# Designing a minibinder against UPF0235 protein RMCC_5128

The binder covers a largely nonpolar helical surface near the N-terminus of UPF0235 protein RMCC_5128, from Mycobacteriaceae, along with neighboring strands, loops and part of another helix.

Target sequence: MSFLCRRCVAGVAELLRTAALDSAAVITVNVKPGSKKGPLVQTDADGALTIYVQERAVDGKANEAVIKLLAAHLGVPKTRLQLVSGAGARVKRFRVTP

The 82-residue starting binder, which is the first lead: NIKKFIKKLALAFKLFKKMIYSGAHKKHKKKEKKFFYKTFLKEFKKNIKLMSNSLSKKKRKLLKKAYKSFTKEFKKIEKIVQ

In silico complex, binder last:
């Protein structure tokens, strides 16, 4: 039965991901820089995202590490993520562009 | 837009149900249906959480109510795919 093949499963999963990404245009992230827990992405039951990175905020590389982890978590290229608020803050908001 | 998202979830769930209930009941199909069930449920929950991230508290309650309905159906399907 071709409907249960791996390609069919992937197709239905992609339908769900596309629906969520199209509808959830702005993603809010709580960042924990300088953390030995990192690299780590955690999502709670309400959808709140926390991203742990080992890079410290003062090194200037924490934002790049956050973008890399968020892109992987969402399954999108980094070029689809645009920081829209919180550049120097722990709470950051990203737009997912088409 | 939460209404558009819920409609798309319902469509995906309808397709998922069609795939689960199709075909003959052979042992290898049960293993494939169990894999599909687990994968779909994982992706369904992940995308609910992603949408919840972008919503106000009021709209999160609406999404949670809709999710409860899907959860009841997931439990029924779980019994079939065991």
């Amino acid at each position: 039965m071709s409907f249960l093949c791996r390609r069919c499963v992937a197709g239905v999963a992609e339908l769900l991901r596309t629906a969520a990404l199209d509808s959830a245009a702005v993603i809010t992230v709580n960042v924990k820089p300088g953390s030995k827990k990192g690299p780590l992405v955690q999502t709670d039951a309400d959808g709140a995202l926390t991203i742990y990175v080992q890079e410290r905020a003062v090194d200037g590389k924490a934002n790049e590490a956050v973008i890399k982890l968020l892109a992987a978590h969402l399954g999108v290229p980094k070029t689809r993520l645009q920081l829209v608020s919180g550049a120097g803050a722990r709470v950051k908001r990203f737009r997912v562009t088409p | 837009n939460i209404k558009k998202f819920i409609k798309k979830l319902a469509l995906a769930f309808k397709l998922f149900k069609k795939m689960i209930y199709s075909g003959a009941h052979k042992k290898h199909k049960k293993k494939e249906k169990k894999f599909f069930y687990k994968t779909f449920l994982k992706e369904f929950k992940k995308n609910i959480k992603l949408m919840s991230n972008s919503l106000s508290k009021k709209k999160r309650k609406l999404l949670k109510k809709a999710y409860k309905s899907f959860t009841k159906e997931f439990k029924k399907i779980e019994k079939i795919v065991q």

All structures here are computed rather than measured, so every effect on binding is a prediction. Mutations always refer to the binder, and target residues are identified as such.

## Step 1

Do Met19Val, Glu43Arg and Asn53Asp compromise recognition of the target?

Prediction: Yes, modeled recognition suffers severely. In the current lead, Met19 packs against target Cys8 and Val12, Glu43 forms a salt bridge with target Arg17, and Asn53 hydrogen-bonds to the target backbone at Thr28 and Gly47. The variant cannot be placed reliably. Charge repulsion at position 43 may contribute, but no mutation is tested alone.

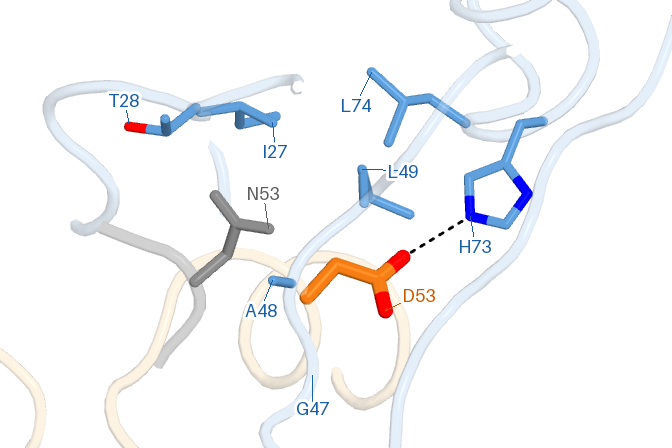
Asn53Asp, with the old side chain gray, the new one orange, and target residues including Thr28 and Gly47 blue. Dashes in these pictures mark polar contacts in a single prediction; the text goes by what most predictions agree on, which may be fewer bonds.

## Step 2

Do Phe36Gly and Thr39Tyr strengthen the binder's hold on the target?

Prediction: Yes, computed binding strengthens, and this becomes the current lead. In binder helix 3, Gly36 gives up phenylalanine's packing against target Leu4, Val9 and Val12, while Tyr39 keeps target Val9 and adds Ala10. Binder Leu15, Met19 and Ile20 pick up contacts with the three vacated residues, although a few contacts elsewhere disappear. Removing the bulky ring may let helix 1 settle closer.

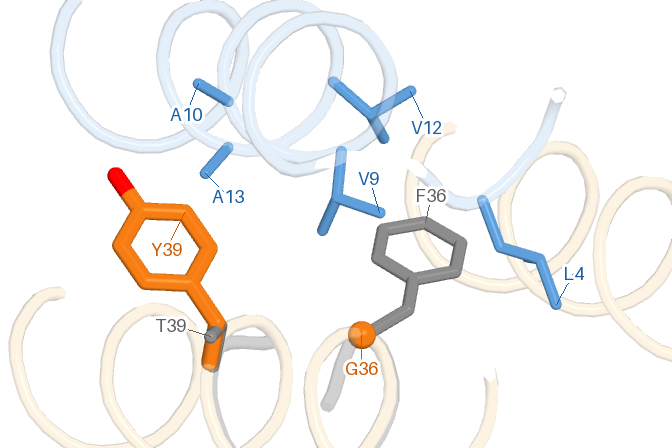
Phe36Gly and Thr39Tyr beside target Leu4, Val9, Ala10 and Val12.

## Step 3

If the binder carried Tyr39Lys and Ser54Tyr, would binding get stronger?

Prediction: No, it is expected to weaken sharply. Tyr39 lies against target Val9 and Ala10, and Ser54 against target Ala24. No dependable pose emerges after the change. Lysine may suit the nonpolar patch poorly, or tyrosine may crowd the serine's site.

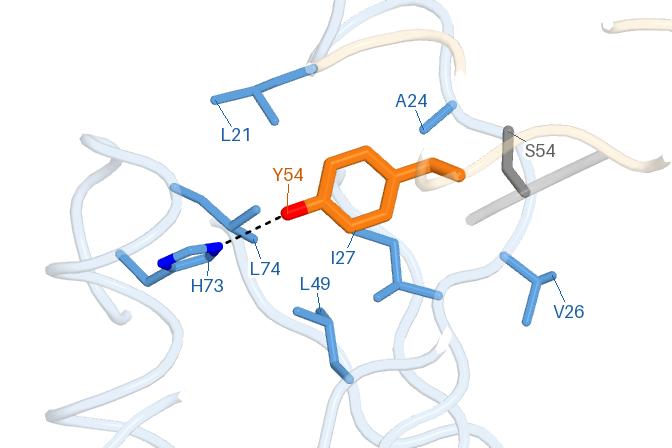
Ser54Tyr near target Leu21, Ala24 and Ile27.

## Step 4

Does the Ile20Arg, Phe44Gln variant gain or lose affinity compared with the current lead?

Prediction: It loses a great deal of predicted affinity. Ile20 touches target Leu4 and Phe44 touches target Leu16, whereas the variant's placement is uncertain. Both mutations put polar groups where hydrocarbon meets leucine, which plausibly explains the loss.

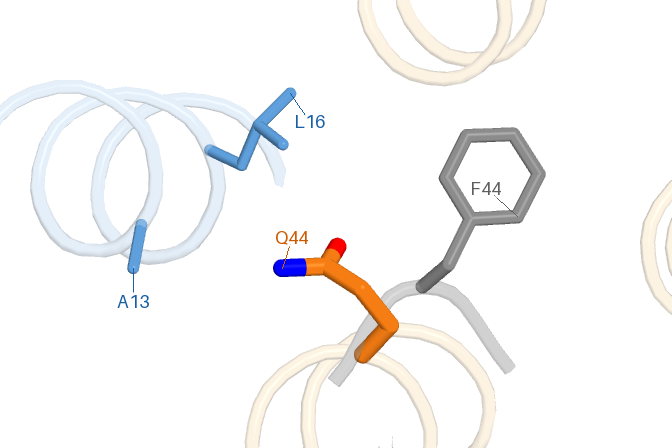
Phe44Gln beside target Ala13 and Leu16.

## Step 5

Where does the Leu9Tyr, His25Phe, Phe40Ile variant stand relative to the current lead?

Prediction: Behind it in modeled binding. Leu9 and Phe40 both meet target Leu16, Phe40 also reaches target Val12, and His25 has no consistent partner. Reshaping this nonpolar cluster may spoil its fit, but there is no trustworthy pose to confirm that.

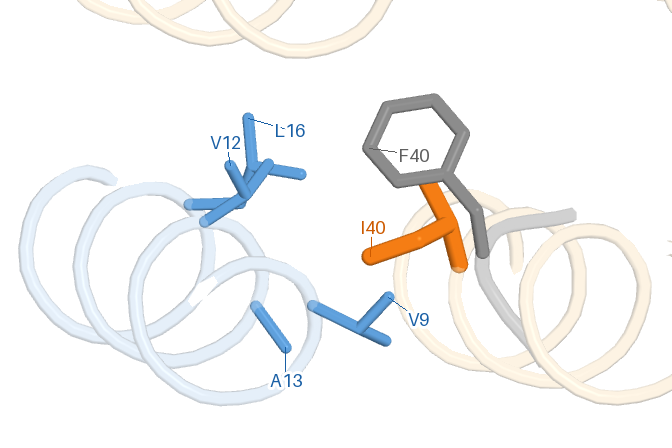
Phe40Ile near target Val12, Ala13 and Leu16.

## Step 6

Do Ile20His, His25Arg and Asn47Gln compromise recognition?

Prediction: Yes, computed recognition declines. Gln47 retains asparagine's contacts with target Leu16, Arg17 and Ala20, and position 25 stays unengaged. His20 loses isoleucine's contact with target Leu4, as do binder His28 and Lys33, so uncovering that leucine is a possible cause.

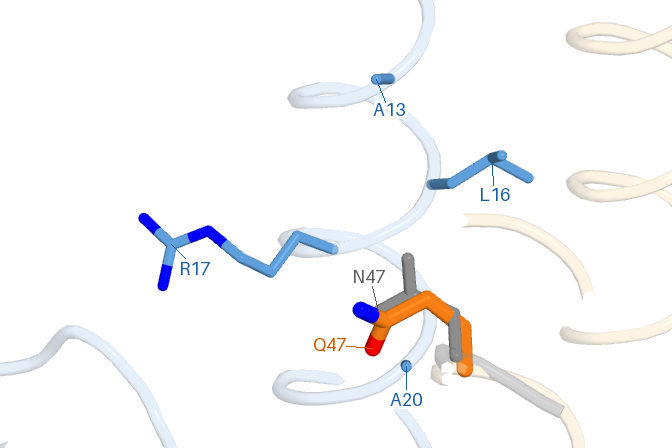
Asn47Gln beside target Leu16, Arg17 and Ala20.

## Step 7

Do Lys18Leu and Glu43Asp tighten the binder's grip?

Prediction: No, predicted binding gets much weaker. Lys18, in helix 1, makes no lasting target contact, while Glu43 rests on target Ala13. Aspartate is shorter and less favorable in helices, but the variant has no reliable pose and the contacts leave so large a loss unexplained.

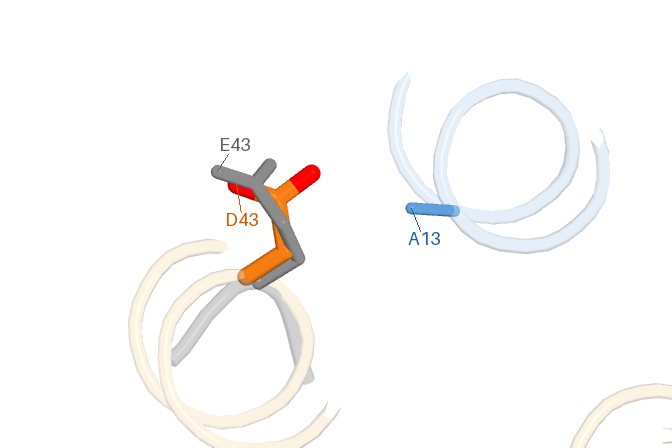
Glu43Asp, laid onto the current lead's pose, beside target Ala13.

## Step 8

With Ala12Arg, Glu32Gln and Glu43Leu, would binding get stronger?

Prediction: No, it is expected to weaken greatly. Ala12 sits against target Leu16, Glu32 hydrogen-bonds to target Ser2, and Glu43 touches target Ala13. The variant finds no convincing placement. A long, charged arginine in alanine's nonpolar site is a reasonable suspect, though the other mutations may contribute.

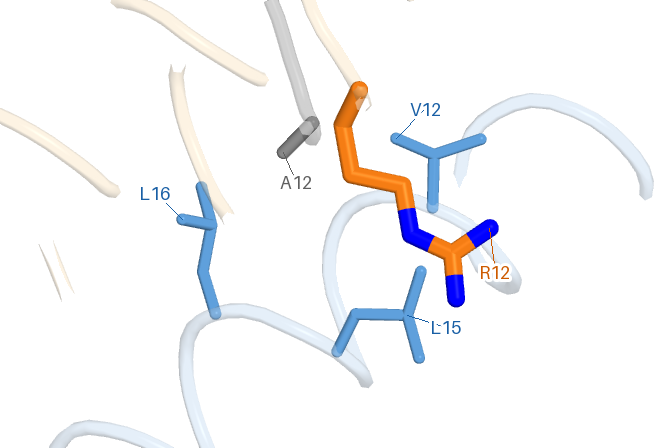
Ala12Arg, laid onto the current lead's pose, near target Val12, Leu15 and Leu16.

## Step 9

Does the Ser52Met variant gain or lose affinity?

Prediction: It gains predicted affinity and becomes the current lead. Ser52, late in helix 3, only grazes target Asp46 and Gly47, whereas methionine packs against Asp46. Binder Leu50 also regains target Ile27, while two other contacts lapse. This mutation stands alone and earns the credit, probably because the longer side chain reaches the target loop better.

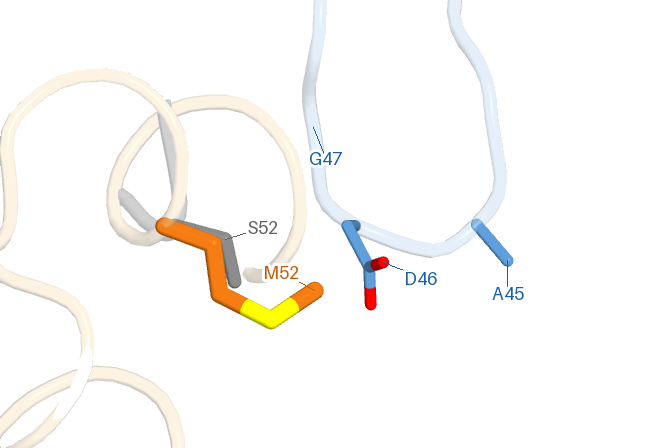
Ser52Met beside target Ala45, Asp46 and Gly47.

## Step 10

How does the Met19Ser, Lys49Glu variant compare with the current lead?

Prediction: It falls behind in computed binding. Met19 covers target Leu4, Cys8, Val9 and Val12, but serine meets only target Phe3. Glu49 loses lysine's contacts with target Thr43 and Gly47 and remains beside target Asp44. Lost nonpolar packing and neighboring negative charges could both hurt.

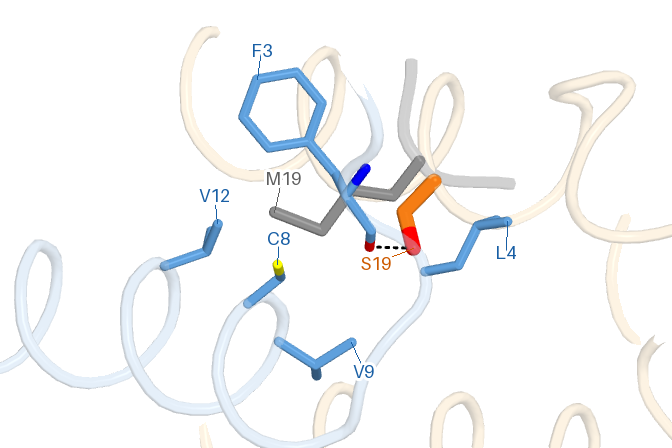
Met19Ser near target Phe3, Leu4, Cys8, Val9 and Val12.

## Step 11

Do Leu50Ile and Met51Gln compromise recognition?

Prediction: Yes, modeled recognition is compromised. The binder adopts a different pose, with position 50 leaving target Ala20, Leu21, Ile27 and Leu74 for target Val96. Gln51 merely brushes target Ser23, where methionine packs. Which mutation drives the shift is unresolved here.

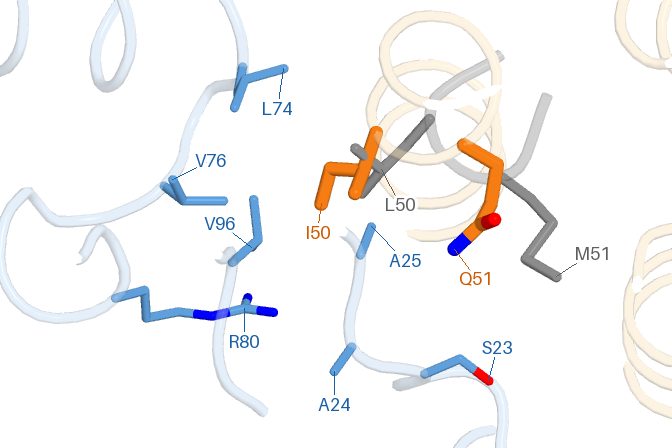
Leu50Ile and Met51Gln with target Ser23, Ala24, Leu74 and Val96.

## Step 12

Do Lys33Thr and Gly36Ala strengthen the binder's hold?

Prediction: No, computed binding stays roughly where it is, and neither mutation is kept. Thr33 preserves lysine's contact with target Leu4. Position 36 goes from skimming target Val9 to meeting that same leucine, while binder Ile20 loses it, suggesting an even trade.

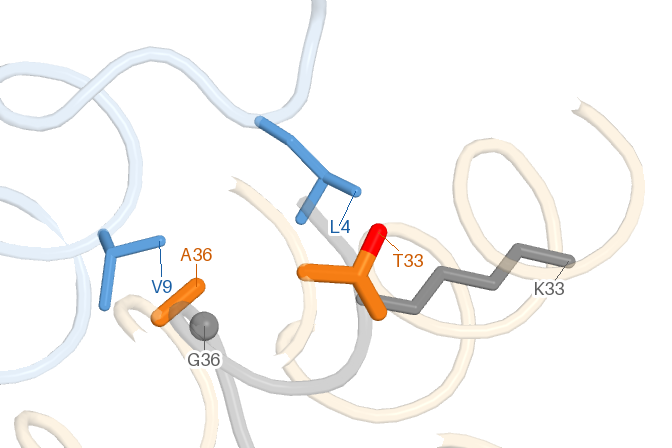
Lys33Thr and Gly36Ala beside target Leu4 and Val9.

## Step 13

If the binder carried Lys8Arg, Lys26Met and His28Glu, would binding get stronger?

Prediction: Yes, it is expected to strengthen, and all three enter the current lead. Arg8, in helix 1, keeps lysine's contact with target Ala19 and adds a salt bridge to target Asp22. Met26 stays unengaged, and Glu28, in a loop, now just reaches target Cys5. Arginine pairs well with carboxylates, making the bridge a likely but unisolated cause.

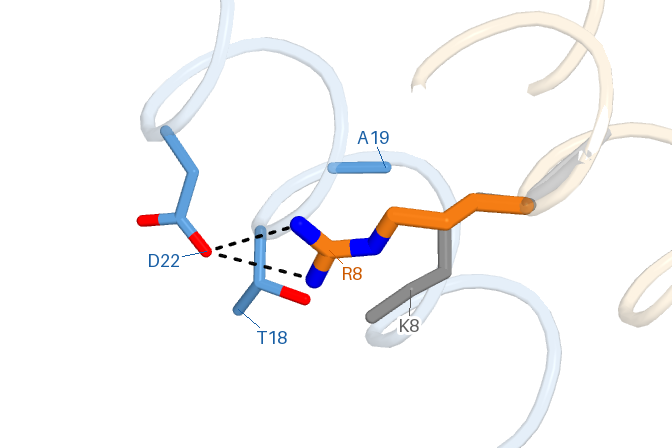
Lys8Arg beside target Thr18, Ala19 and Asp22.

## Step 14

Does the Met19Leu, Leu50Ile variant gain or lose affinity?

Prediction: It gains modeled affinity and becomes the current lead. Leu19 keeps target Cys8 and Val9 but drops Val12, and Ile50 keeps target Ala20 and Leu74 but drops Ile27. Both sites remain hydrophobic, yet the contacts do not explain the gain. Since Ile50 is accommodated here, the loss in step 11 may reflect Gln51 or that particular combination.

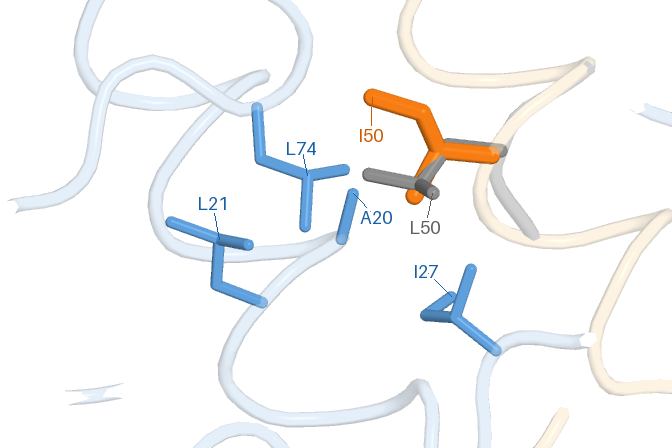
Leu50Ile among target Ala20, Leu21, Ile27 and Leu74.

## Step 15

Where does the Glu43Met, Lys49Leu variant stand?

Prediction: Behind the current lead in predicted binding. Met43 still touches target Ala13, and Leu49 adds target Ala45 to Thr43 and Gly47. The cost may lie elsewhere: binder Glu32 loses its salt bridge to target Arg6 and Phe40 loses target Ala13, although Glu28 gains a hydrogen bond to target Ser2.

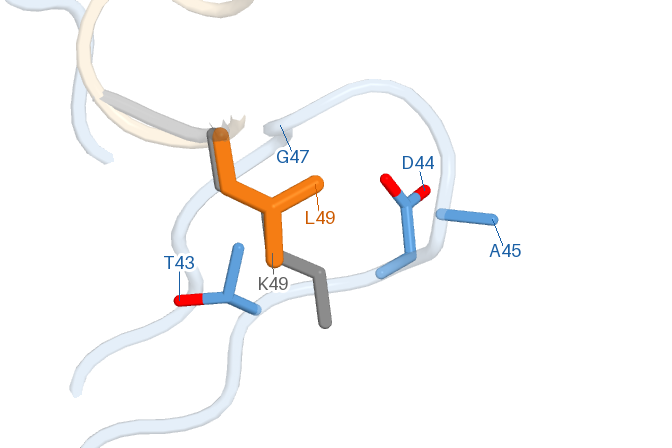
Lys49Leu beside target Thr43, Asp44, Ala45 and Gly47.

## Step 16

Do Phe35Glu and Leu62Ile compromise recognition?

Prediction: No, computed recognition is essentially unaffected, and the current lead stays. Glu35 gives up phenylalanine's packing against target Arg6, and the bridge from Glu32 to that arginine also goes. Position 62, in helix 4, remains off the interface. The bridge therefore seems dispensable, and its loss alone is unlikely to explain step 15.

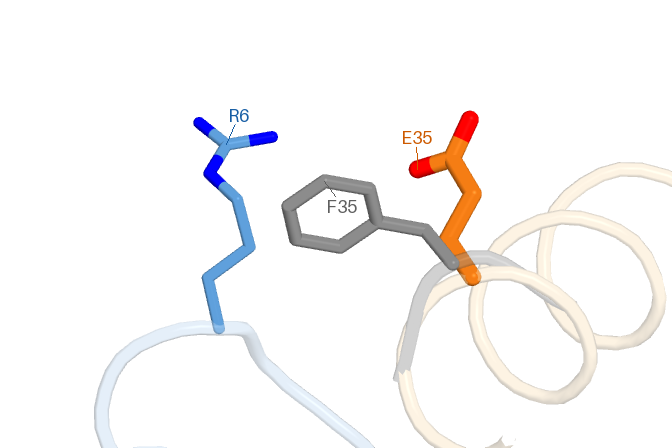
Phe35Glu near target Arg6.

## Step 17

Do Asn47Ala and Arg60Lys strengthen the binder's hold?

Prediction: No, modeled binding is about the same, and neither is kept. Ala47 retains target Leu16 but loses Arg17 and Ala20. Position 60 swaps packing against target Asp46 for a hydrogen bond to its backbone. These effects may be small or may cancel.

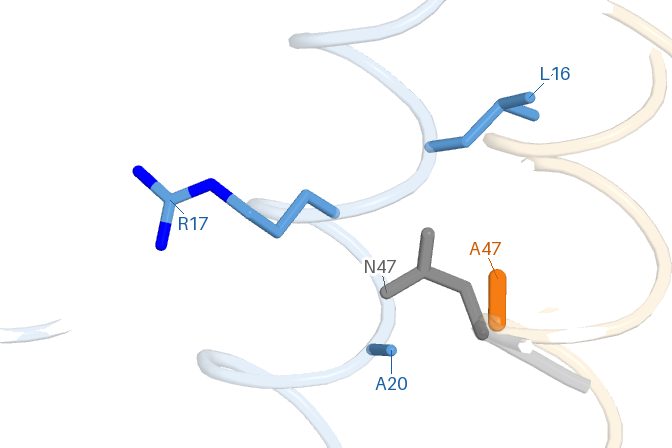
Asn47Ala beside target Leu16, Arg17 and Ala20.

## Step 18

With Glu43Met, Asn47Ala and Lys49Leu, would binding get stronger?

Prediction: No, it is expected to stay about level, leaving the current lead in place. Met43 keeps target Ala13, Ala47 keeps only target Leu16, and Leu49 adds target Ala45. Adding Ala47 appears to offset the loss in step 15, perhaps through a small adjustment that returns binder Ile20 to target Leu4.

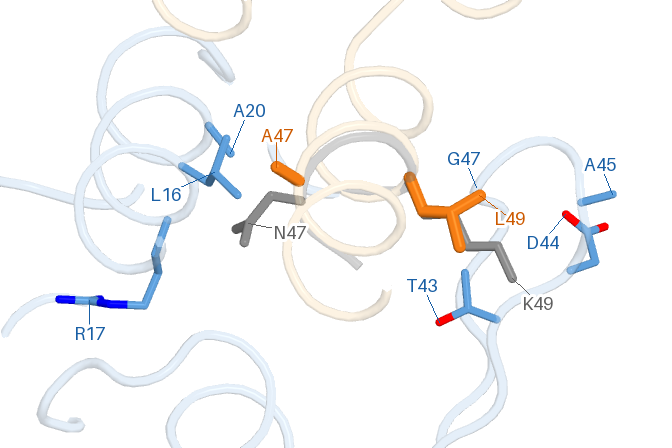
Lys49Leu and Asn47Ala with target Leu16, Thr43, Ala45 and Gly47.

## Step 19

Does the Glu32Asp variant gain or lose affinity?

Prediction: It loses predicted affinity. Glu32, in helix 3, touches target Ser2 and pairs with target Arg6, while aspartate only grazes target Leu4. The charge is unchanged, so shorter reach or poorer helix formation may be responsible. Step 16 suggests that more than the salt bridge is involved.

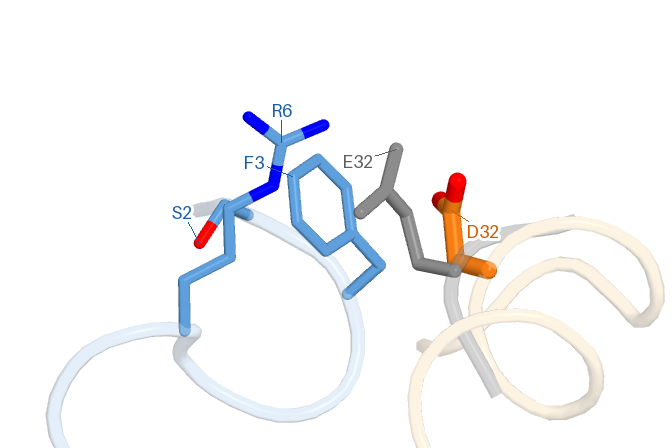
Glu32Asp near target Ser2, Phe3 and Arg6.

## The final design

The best design is the lead from step 14: NIKKFIKRLALAFKLFKKLIYSGAHMKEKKKEKKFGYKYFLKEFKKNIKIMMNSLSKKKRKLLKKAYKSFTKEFKKIEKIVQ

It carries Lys8Arg, Met19Leu, Lys26Met, His28Glu, Phe36Gly, Thr39Tyr, Leu50Ile and Ser52Met. Its predicted binding is far better than the starting binder's, and its interface is modeled with confidence.

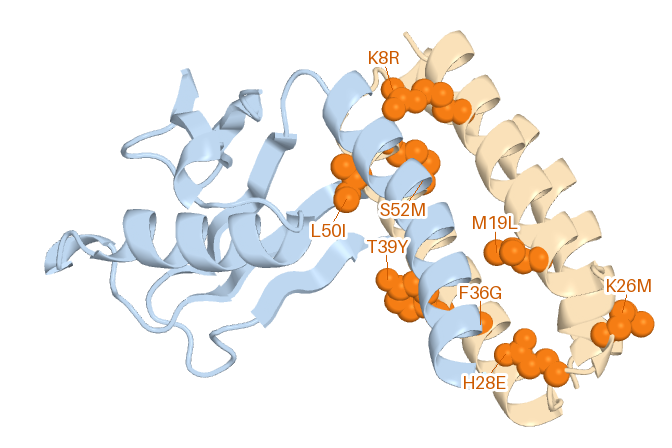
The final complex, with the target pale blue, the binder pale orange, and side chains that differ from the start as orange spheres.

## What this target wants from a binder

The predictions favor nonpolar coverage of the target helix from Cys8 to Ala20. Binder Leu19, Tyr39, Phe40 and Phe44 supply much of it, helped by Phe5, Leu15 and Phe16, with small residues at positions 12 and 36. Farther along, they favor hydrophobic side chains at 50 and 51 and methionine at 52 against target Asp46, the only gain traced to a single mutation.

Polar contacts border this core in the favored design: Arg8 pairs with target Asp22, Asn53 bonds to the target backbone, and position 32 does better with glutamate than aspartate. Positions 33, 35, 47, 60 and 62 appear more tolerant.

Although most of the evidence comes from combined mutations, the predictions argue against polar or charged replacements at binder positions 19, 20 and 44, lysine at 39, bulky residues at 12 and 54, arginine or aspartate at 43, and a negative charge at 49 beside the target's acidic loop.